# Fitting a nanobody to the helical face of RutD

This site on the putative aminoacrylate hydrolase RutD mixes exposed hydrophobic side chains with acidic ones. A binder has to cover the greasy surface without stripping water from carboxylates that get nothing in return. All structures and binding outcomes here are computational estimates, and none has been measured.

Target sequence: MPKVDVRDIEINYHEEGTGFPLVLIHGLSGDQAGWVLVMPEFSKHYRTIAPDVRGHGDSGKPDMPYSIQQFSADLFALFQKLEIRQAHLLGFSMGAAIAQQFVLDHPERVKSLILVSTFSHTDIHLHKAFIRLRKSLDRGGYSTFFDEMVKLAFNPDFVTANTHFMEEVKAMGIKINSPTAIAHATEACMKFNVKNRISQISVPTLIISGREDTFTPLAISEQIHQSIHSSQWKILEGVGHNIYIAKARRPCTGRPGIPGTSIGVCPLSTSI

Starting nanobody (VHH): EVQLVESGGGLVQAGGSLRLSCVASGINPSIFFRAWYRQPPGNERDWVATIVGVITNAADSVKGRFTVSRDNAKNTLYLQMNSLEPEDTATYYCWDFRRRIWGQGTLVTVSS

A model of the two together, with the target as the first chain:
Amino acid sequence: MPKVDVRDIEINYHEEGTGFPLVLIHGLSGDQAGWVLVMPEFSKHYRTIAPDVRGHGDSGKPDMPYSIQQFSADLFALFQKLEIRQAHLLGFSMGAAIAQQFVLDHPERVKSLILVSTFSHTDIHLHKAFIRLRKSLDRGGYSTFFDEMVKLAFNPDFVTANTHFMEEVKAMGIKINSPTAIAHATEACMKFNVKNRISQISVPTLIISGREDTFTPLAISEQIHQSIHSSQWKILEGVGHNIYIAKARRPCTGRPGIPGTSIGVCPLSTSI
Amino acid sequence: EVQLVESGGGLVQAGGSLRLSCVASGINPSIFFRAWYRQPPGNERDWVATIVGVITNAADSVKGRFTVSRDNAKNTLYLQMNSLEPEDTATYYCWDFRRRIWGQGTLVTVSS
């Protein structure tokens, strides 16, 4: 996997395909592997780039406070190193928070924006969820964090029907995640707030939510949709926070980053 | 340490079926991130199908004809290929995304 130096760390990324750039930004405790189910379809049409966020995957994990602003600055440095003048951005959860920050800071660098299962600030509900996650790291490291994240991010029926899959995901996460780095990333999510700036986003925007999402519920996505006047909002029935893993079995339709059309939502392993 | 070994290739007439297998050996890890790719003679390697745990996706050119599945107890990934066409002639490779390893491939030849 190629790596580049961005400021003070090395960023690992996966790149596939040619054409106009599409950047895929994973969520908290995830990495680029969360995109493997959709990467082949996106790469038919786009130069698709999936970085590991600071503190995640095979990227540098310095023991220091993180922020969504810092993750956005890392992404900007990646754009410069990879000679990306402009891209479509697709972010999942924390990754969509990074994308919101990025487009607010560098609107000329973003052709279109896809925000999946996300938030523009941490309200009281979301703050309580992040506090549970943060405290779980102190109690039992990544193992306990994973168990709490599953309660927030996965449909209980899916978990029960797929215990071996969940055990495999957990074991992988224990191996690759640093509890210290994930604690810093969790705290970065807790501090994130662009509520008063989000209306400045004028690029074509698509917001995707699972109706059964209890981590970032529809009310949060509704506020984002109402604030971004040029946005479209698609609600997927029968799915929770991890839209790409749930029971969605529909074929991919449409092209990513083209708001106003049906988008292809393929089942995939999400970040966690 | 982990090796991927494909099998089940061969010569088949158009309209026929084959089932390919990819067995993981060496260290005994469960199959999790696996894909089938194929390389037609003189061409680039193309994606065929991917499995992540129990979730699958396939290229449009093979949807409805090819099915990917896994058997964790046997550490085996399968590709069931039905309604084969001459254009399906290729060397078929197994890929582990996380470990970044390829198998050696198994040749499938579809005759008219």
């Amino acid at each position: 996997m190629p790596k580049v130096d961005v400021r003070d760390i090395e960023i690992n990324y996966h790149e596939e395909g040619t054409g106009f750039p599409l950047v895929l930004i994973h969520g908290l405790s995830g990495d680029q592997a969360g995109w493997v189910l959709v990467m082949p379809e996106f790469s038919k049409h786009y130069r698709t780039i999936a970085p590991d966020v600071r503190g995640h995957g095979d990227s540098g994990k310095p023991d220091m406070p993180y922020s969504i602003q810092q993750f956005s600055a890392d992404l900007f440095a990646l754009f410069q190193k990879l000679e990306i003048r402009q891209a479509h951005l697709l972010g999942f959860s924390m990754g969509a928070a990074i994308a919101q920050q990025f487009v607010l800071d560098h609107p000329e660098r973003v052709k279109s924006l896809i925000l999946v299962s996300t938030f523009s600030h941490t309200d009281i509900h979301l703050h309580k969820a992040f506090i549970r996650l943060r405290k779980s790291l102190d109690r039992g490291g990544y193992s306990t964090f994973f168990d709490e994240m599953v309660k927030l991010a996965f449909n209980p029926d899916f978990v029960t029907a797929n215990t071996h899959f969940m055990e495999e995901v957990k074991a992988m996460g224990i191996k690759i995640n640093s509890p210290t780095a994930i604690a810093h990333a969790t705290e970065a999510c807790m501090k994130f707030n662009v509520k008063n700036r989000i209306s400045q986003i004028s690029v074509p925007t698509l917001i995707i939510s699972g109706r059964e999402d209890t981590f970032t519920p529809l009310a949060i996505s509704e506020q984002i949709h109402q604030s971004i006047h040029s946005s479209q909002w698609k609600i997927l029935e029968g799915v929770g926070h991890n839209i790409y893993i749930a029971k969605a079995r529909r074929p991919c339709t449409g092209r990513p980053g083209i708001p106003g059309t049906s988008i292809g939502v393929c089942p995939l392993s999400t970040s966690i | 340490e982990v090796q991927l070994v494909e099998s089940g290739g061969g010569l088949v007439q158009a309209g026929g079926s084959l089932r390919l297998s990819c067995v993981a050996s060496g260290i005994n890890p469960s199959i999790f991130f696996r894909a089938w790719y194929r390389q037609p003679p003189g061409n680039e390697r193309d994606w065929v199908a991917t499995i992540v745990g129990v979730i699958t996706n396939a290229a449009d050119s093979v949807k409805g004809r090819f099915t990917v599945s896994r058997d964790n107890a046997k550490n085996t990934l399968y590709l069931q290929m039905n309604s084969l066409e001459p254009e399906d002639t290729a060397t078929y490779y197994c890929w582990d995304f996380r470990r970044r390893i390829w198998g050696q491939g198994t040749l499938v030849t579809v005759s008219s």

Numbering is sequential along each chain, with no antibody scheme applied. In the starting model, the binder's CDR1 meets target A33 and V36 and the helix carrying F165, E168 and V169. CDR2 gathers around target L37, and CDR3 reaches target M1, H14 and D31. Each round modifies the reference, meaning the best design so far, and is compared with it.

## CDR2 and CDR3 around target V36 and L37

Round 1 is G53N in CDR2, which in silico should not alter affinity. The glycine only grazes target F165, whereas asparagine rests against it and hydrogen bonds to target N162. However, the pose shifts: binder F33 leaves target A33 and V36, and binder N57 loses its hydrogen bond to the backbone of target L37. Gains and losses plausibly cancel, and the start remains the reference.

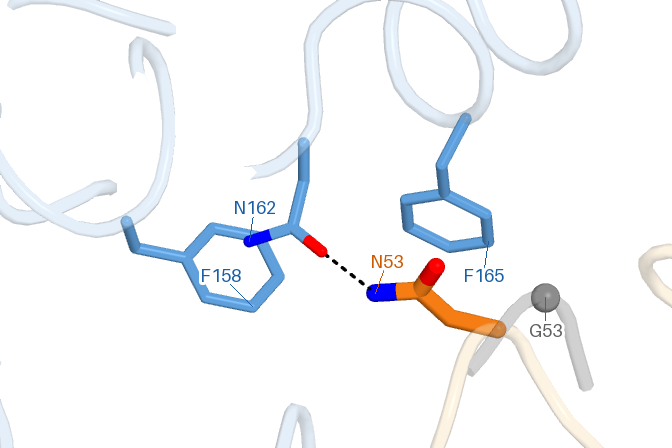
G53N beside target F158, N162 and F165, with the old side chain gray, the new one orange and target residues blue. Only one of the repeated predictions is pictured each time, with dashes for its possible hydrogen bonds; only those that persist from model to model count as bonds in the text.

Round 2 pairs G53I/F97R, in CDR2 and CDR3, and is predicted to bind far more loosely. Binder F97 had covered target H14, A33 and V36, but the variant has no reliable pose to inspect. A charge on that mostly nonpolar patch could be costly, as could a branched side chain replacing a flexible glycine. The two effects cannot be separated, and neither substitution is kept.

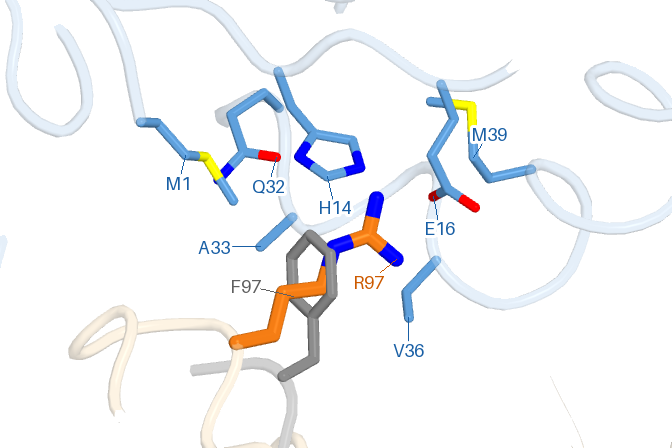
F97R with target H14, Q32, A33, V36 and nearby residues.

Here's what N57F in CDR2 does in round 3: it sharply lowers predicted affinity and is dropped. Asparagine hydrogen bonds to the backbone of target L37, which a phenyl ring cannot do. Losing that bond or adding bulk may be responsible, though the model cannot place this variant with confidence.

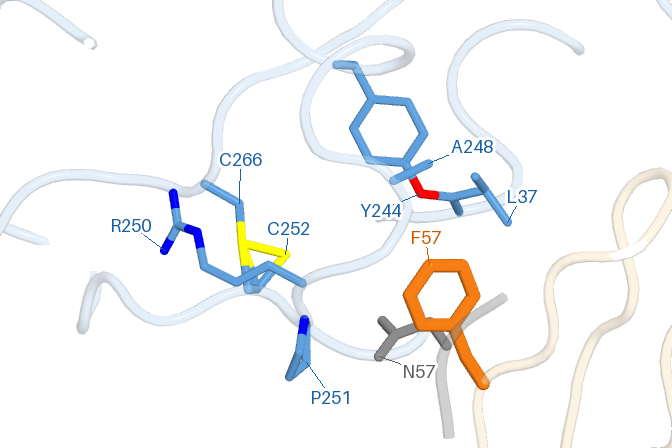
N57F with target L37, Y244, A248 and nearby residues.

With I55F/R100Q introduced in round 4, computed affinity rises substantially. In CDR2, isoleucine had touched target L37 and I245, while phenylalanine reaches target F158, F165 and L268. In CDR3, glutamine contacts target M1 just as arginine did, and binder F97 adds target Q32. Packing among aromatic rings is an attractive explanation, but neither substitution is tested alone. The pair becomes the reference.

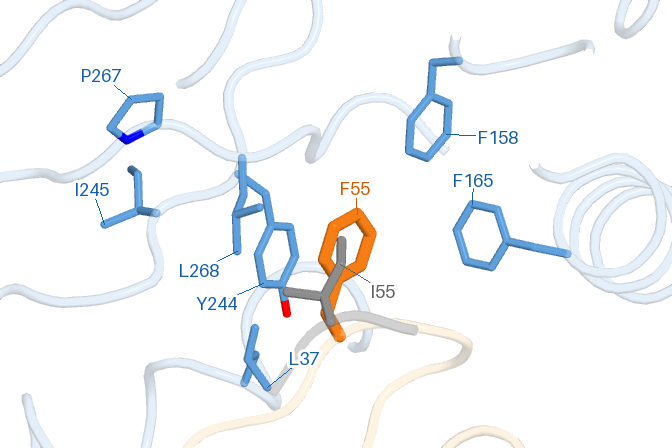
I55F among target L37, F158, F165, I245 and L268.

## The aromatic contacts and their neighbours

Round 5 tries F32L in CDR1, which should leave modelled affinity about the same. Phenylalanine spans target F165, E168, V169 and M172, and leucine retains F165 and E168. A smaller hydrophobe seems adequate on this helix, but the reference stays as it is.

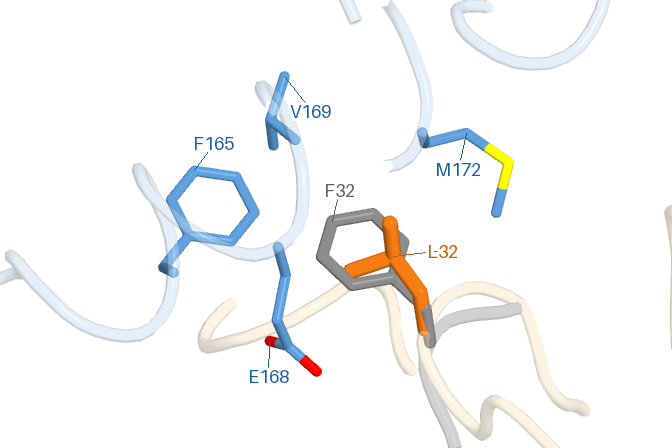
F32L against target F165, E168, V169 and M172.

As for F97I in CDR3, round 6 predicts looser binding. The ring had stretched across target M1, H14, Q32, A33 and V36, while isoleucine reaches only V36. Binder V54 also loses target F165. This looks like packing lost with nothing to replace it, and F97 stays.

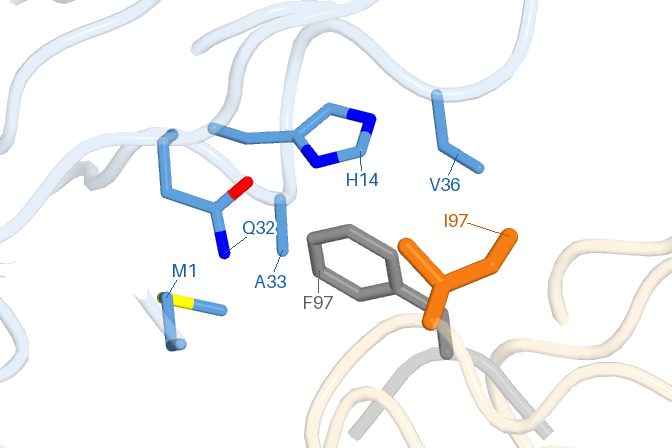
F97I with target M1, H14, Q32, A33 and V36.

Here's what F32L/V52F does in round 7: it keeps predicted affinity unchanged. This time binder L32 retains all the phenylalanine's partners. In CDR2, position 52 keeps target L37 and trades V36 for F165, V169 and I245. The wider reach brings no evident benefit, and the pair is not carried forward.

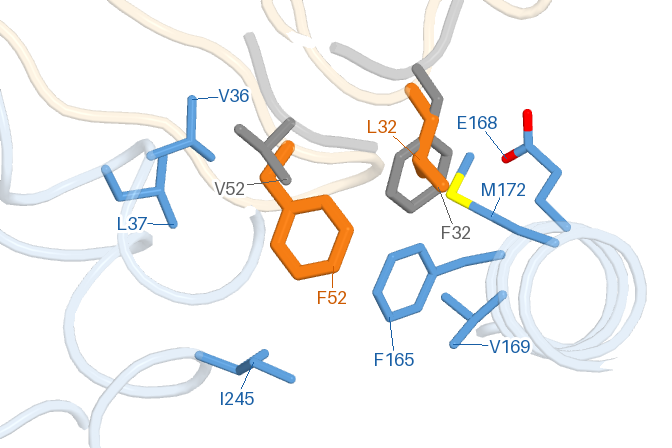
F32L/V52F with target V36, L37, F165, V169, M172 and I245.

With F55H/N57Y in CDR2, in round 8, expected affinity falls steeply. Histidine gives up the packing against target F158, F165 and L268 and merely brushes N162. Tyrosine still lies against target L37 but lacks the asparagine's hydrogen bonds to the L37 and A246 backbones. The pose also shifts. Either a more polar ring at 55 or the missing bonds at 57 could be responsible, and both substitutions are discarded.

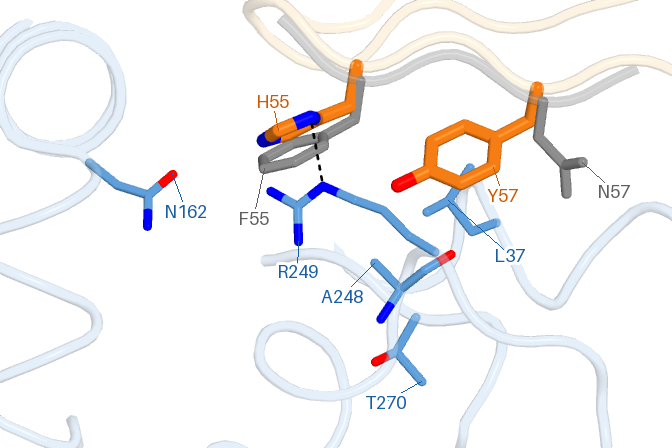
F55H/N57Y near target L37 and N162, with the old binder laid onto the new pose.

Round 9 is T56I in CDR2, and in silico it should make no real difference to affinity. Both side chains only skim target L37, so the added hydrophobic surface probably has little to bury against. The reference keeps threonine.

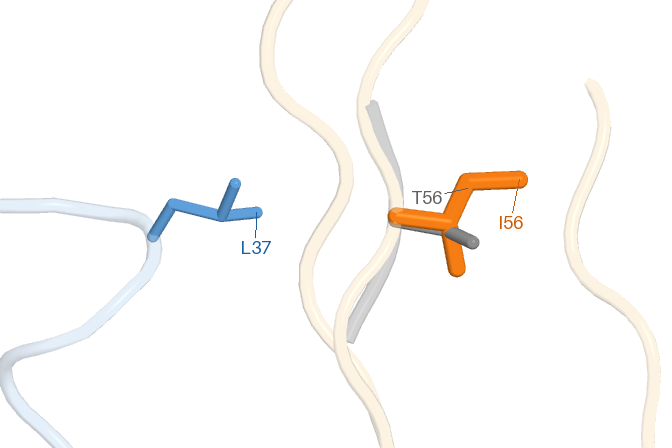
T56I beside target L37.

## CDR3 near target D31 and Q32

In round 10, F97A is predicted to bind much like the reference, which is surprising after F97I. Alanine also keeps packing only with target V36, but here the pose shifts and its backbone hydrogen bonds to target Q32. Binder R98 gains target A33 and I176, and binder Q100 bonds to the backbone of target Y13. The small residue may permit a compensating fit that isoleucine does not. F97 is retained.

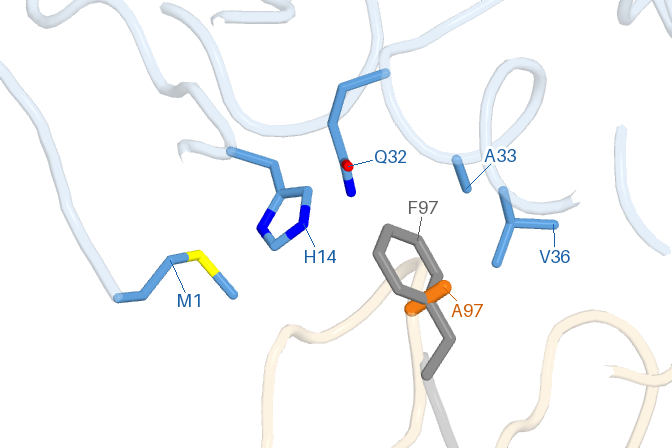
F97A with target M1, H14, Q32, A33 and V36.

Here's what R98Y does in round 11: it lowers computed affinity. Arginine forms a salt bridge with target D31, while neutral tyrosine makes only glancing contact with target D31, A33 and I176. The ring apparently cannot make up for the lost charge pair, so R98 stays.

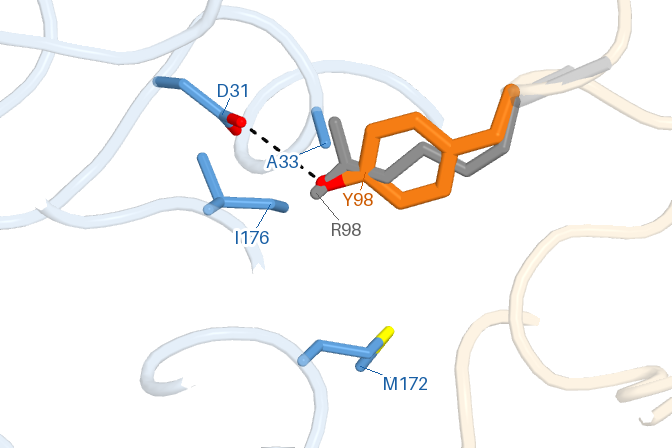
R98Y with target D31, A33, M172 and I176.

## The target surface from F158 to M172

With V54I introduced in CDR2 in round 12, predicted affinity rises. Valine touches only target F165, and isoleucine extends to F158 and N162 as well. The extra carbon probably fills space beside the target's rings while preserving valine's branched shape. This design becomes the reference.

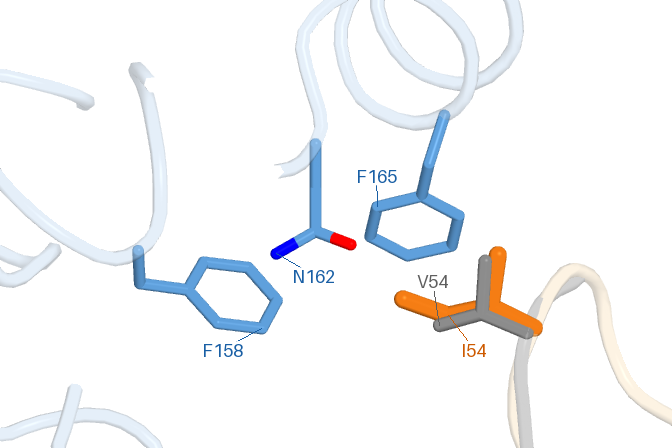
V54I against target F158, N162 and F165.

Round 13 combines S30N/F33Y in CDR1, which in silico should raise affinity. Serine had no consistent partner, and asparagine just reaches target M172. Tyrosine covers target A33, V36 and M172, as phenylalanine did. These contacts do not explain the gain or show which substitution supplies it. Both join the reference.

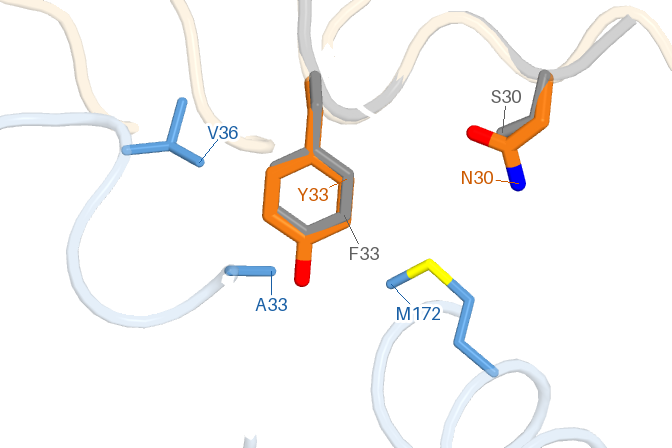
S30N/F33Y with target A33, V36 and M172.

As for I54V/R98N, round 14 predicts much looser binding. Valine withdraws from target F158 and N162, and asparagine loses the salt bridge to target D31 without finding a stable contact of its own. A new hydrogen bond from binder Y37 to target E16 does not rescue it. Rounds 11 and 12 suggest that both substitutions contribute, and neither is kept.

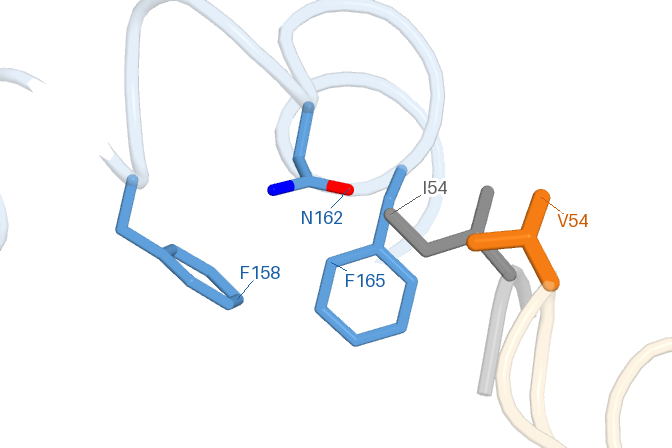
I54V with target F158, N162 and F165.

Here's what F55L in CDR2 does in round 15: it leaves modelled affinity about level. Phenylalanine now contacts target L37, F158 and F165, whereas leucine settles against L37 and I245. An aromatic ring therefore seems dispensable in this background, perhaps because binder I54 also covers the target's rings. The reference is unchanged.

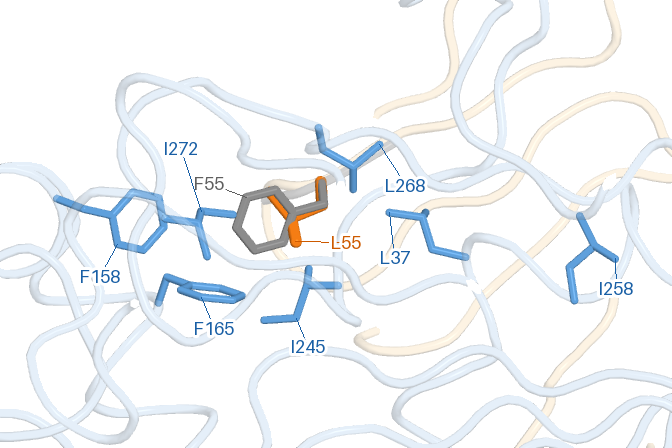
F55L among target L37, F158, F165 and I245.

## The whole interface

The best design is the reference from round 13, carrying S30N/F33Y/V54I/I55F/R100Q. It is predicted to bind far better than the start, and its interface is modelled with confidence.

Final sequence: EVQLVESGGGLVQAGGSLRLSCVASGINPNIFYRAWYRQPPGNERDWVATIVGIFTNAADSVKGRFTVSRDNAKNTLYLQMNSLEPEDTATYYCWDFRRQIWGQGTLVTVSS

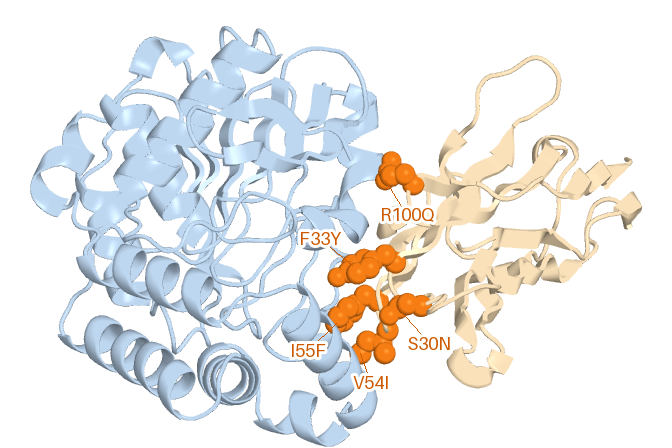
The final complex, with the target pale blue, the binder pale orange and side chains that differ from the start as orange spheres.

The predictions favor hydrophobic CDR2 side chains over target L37, F158 and F165: isoleucine rather than valine at binder position 54, and phenylalanine or leucine at 55. In CDR1, position 32 accepts phenylalanine or leucine, and N30 with Y33 is favored as a pair. Binder Q100 is supported only together with F55.

They also favor keeping the binder's polar anchors, R98 for target D31 and N57 for the backbone of target L37. Binder F97 suits the patch around target A33 and V36, although alanine matches it in a shifted pose.

The substitutions to avoid, by these predictions, are aromatics at binder position 57, isoleucine at 97 and neutral replacements for R98. Binder H55, I53 and R97 are suspect, but appear only in pairs. Extra hydrophobic bulk at 52 or 56 brings no predicted gain in the variants tried.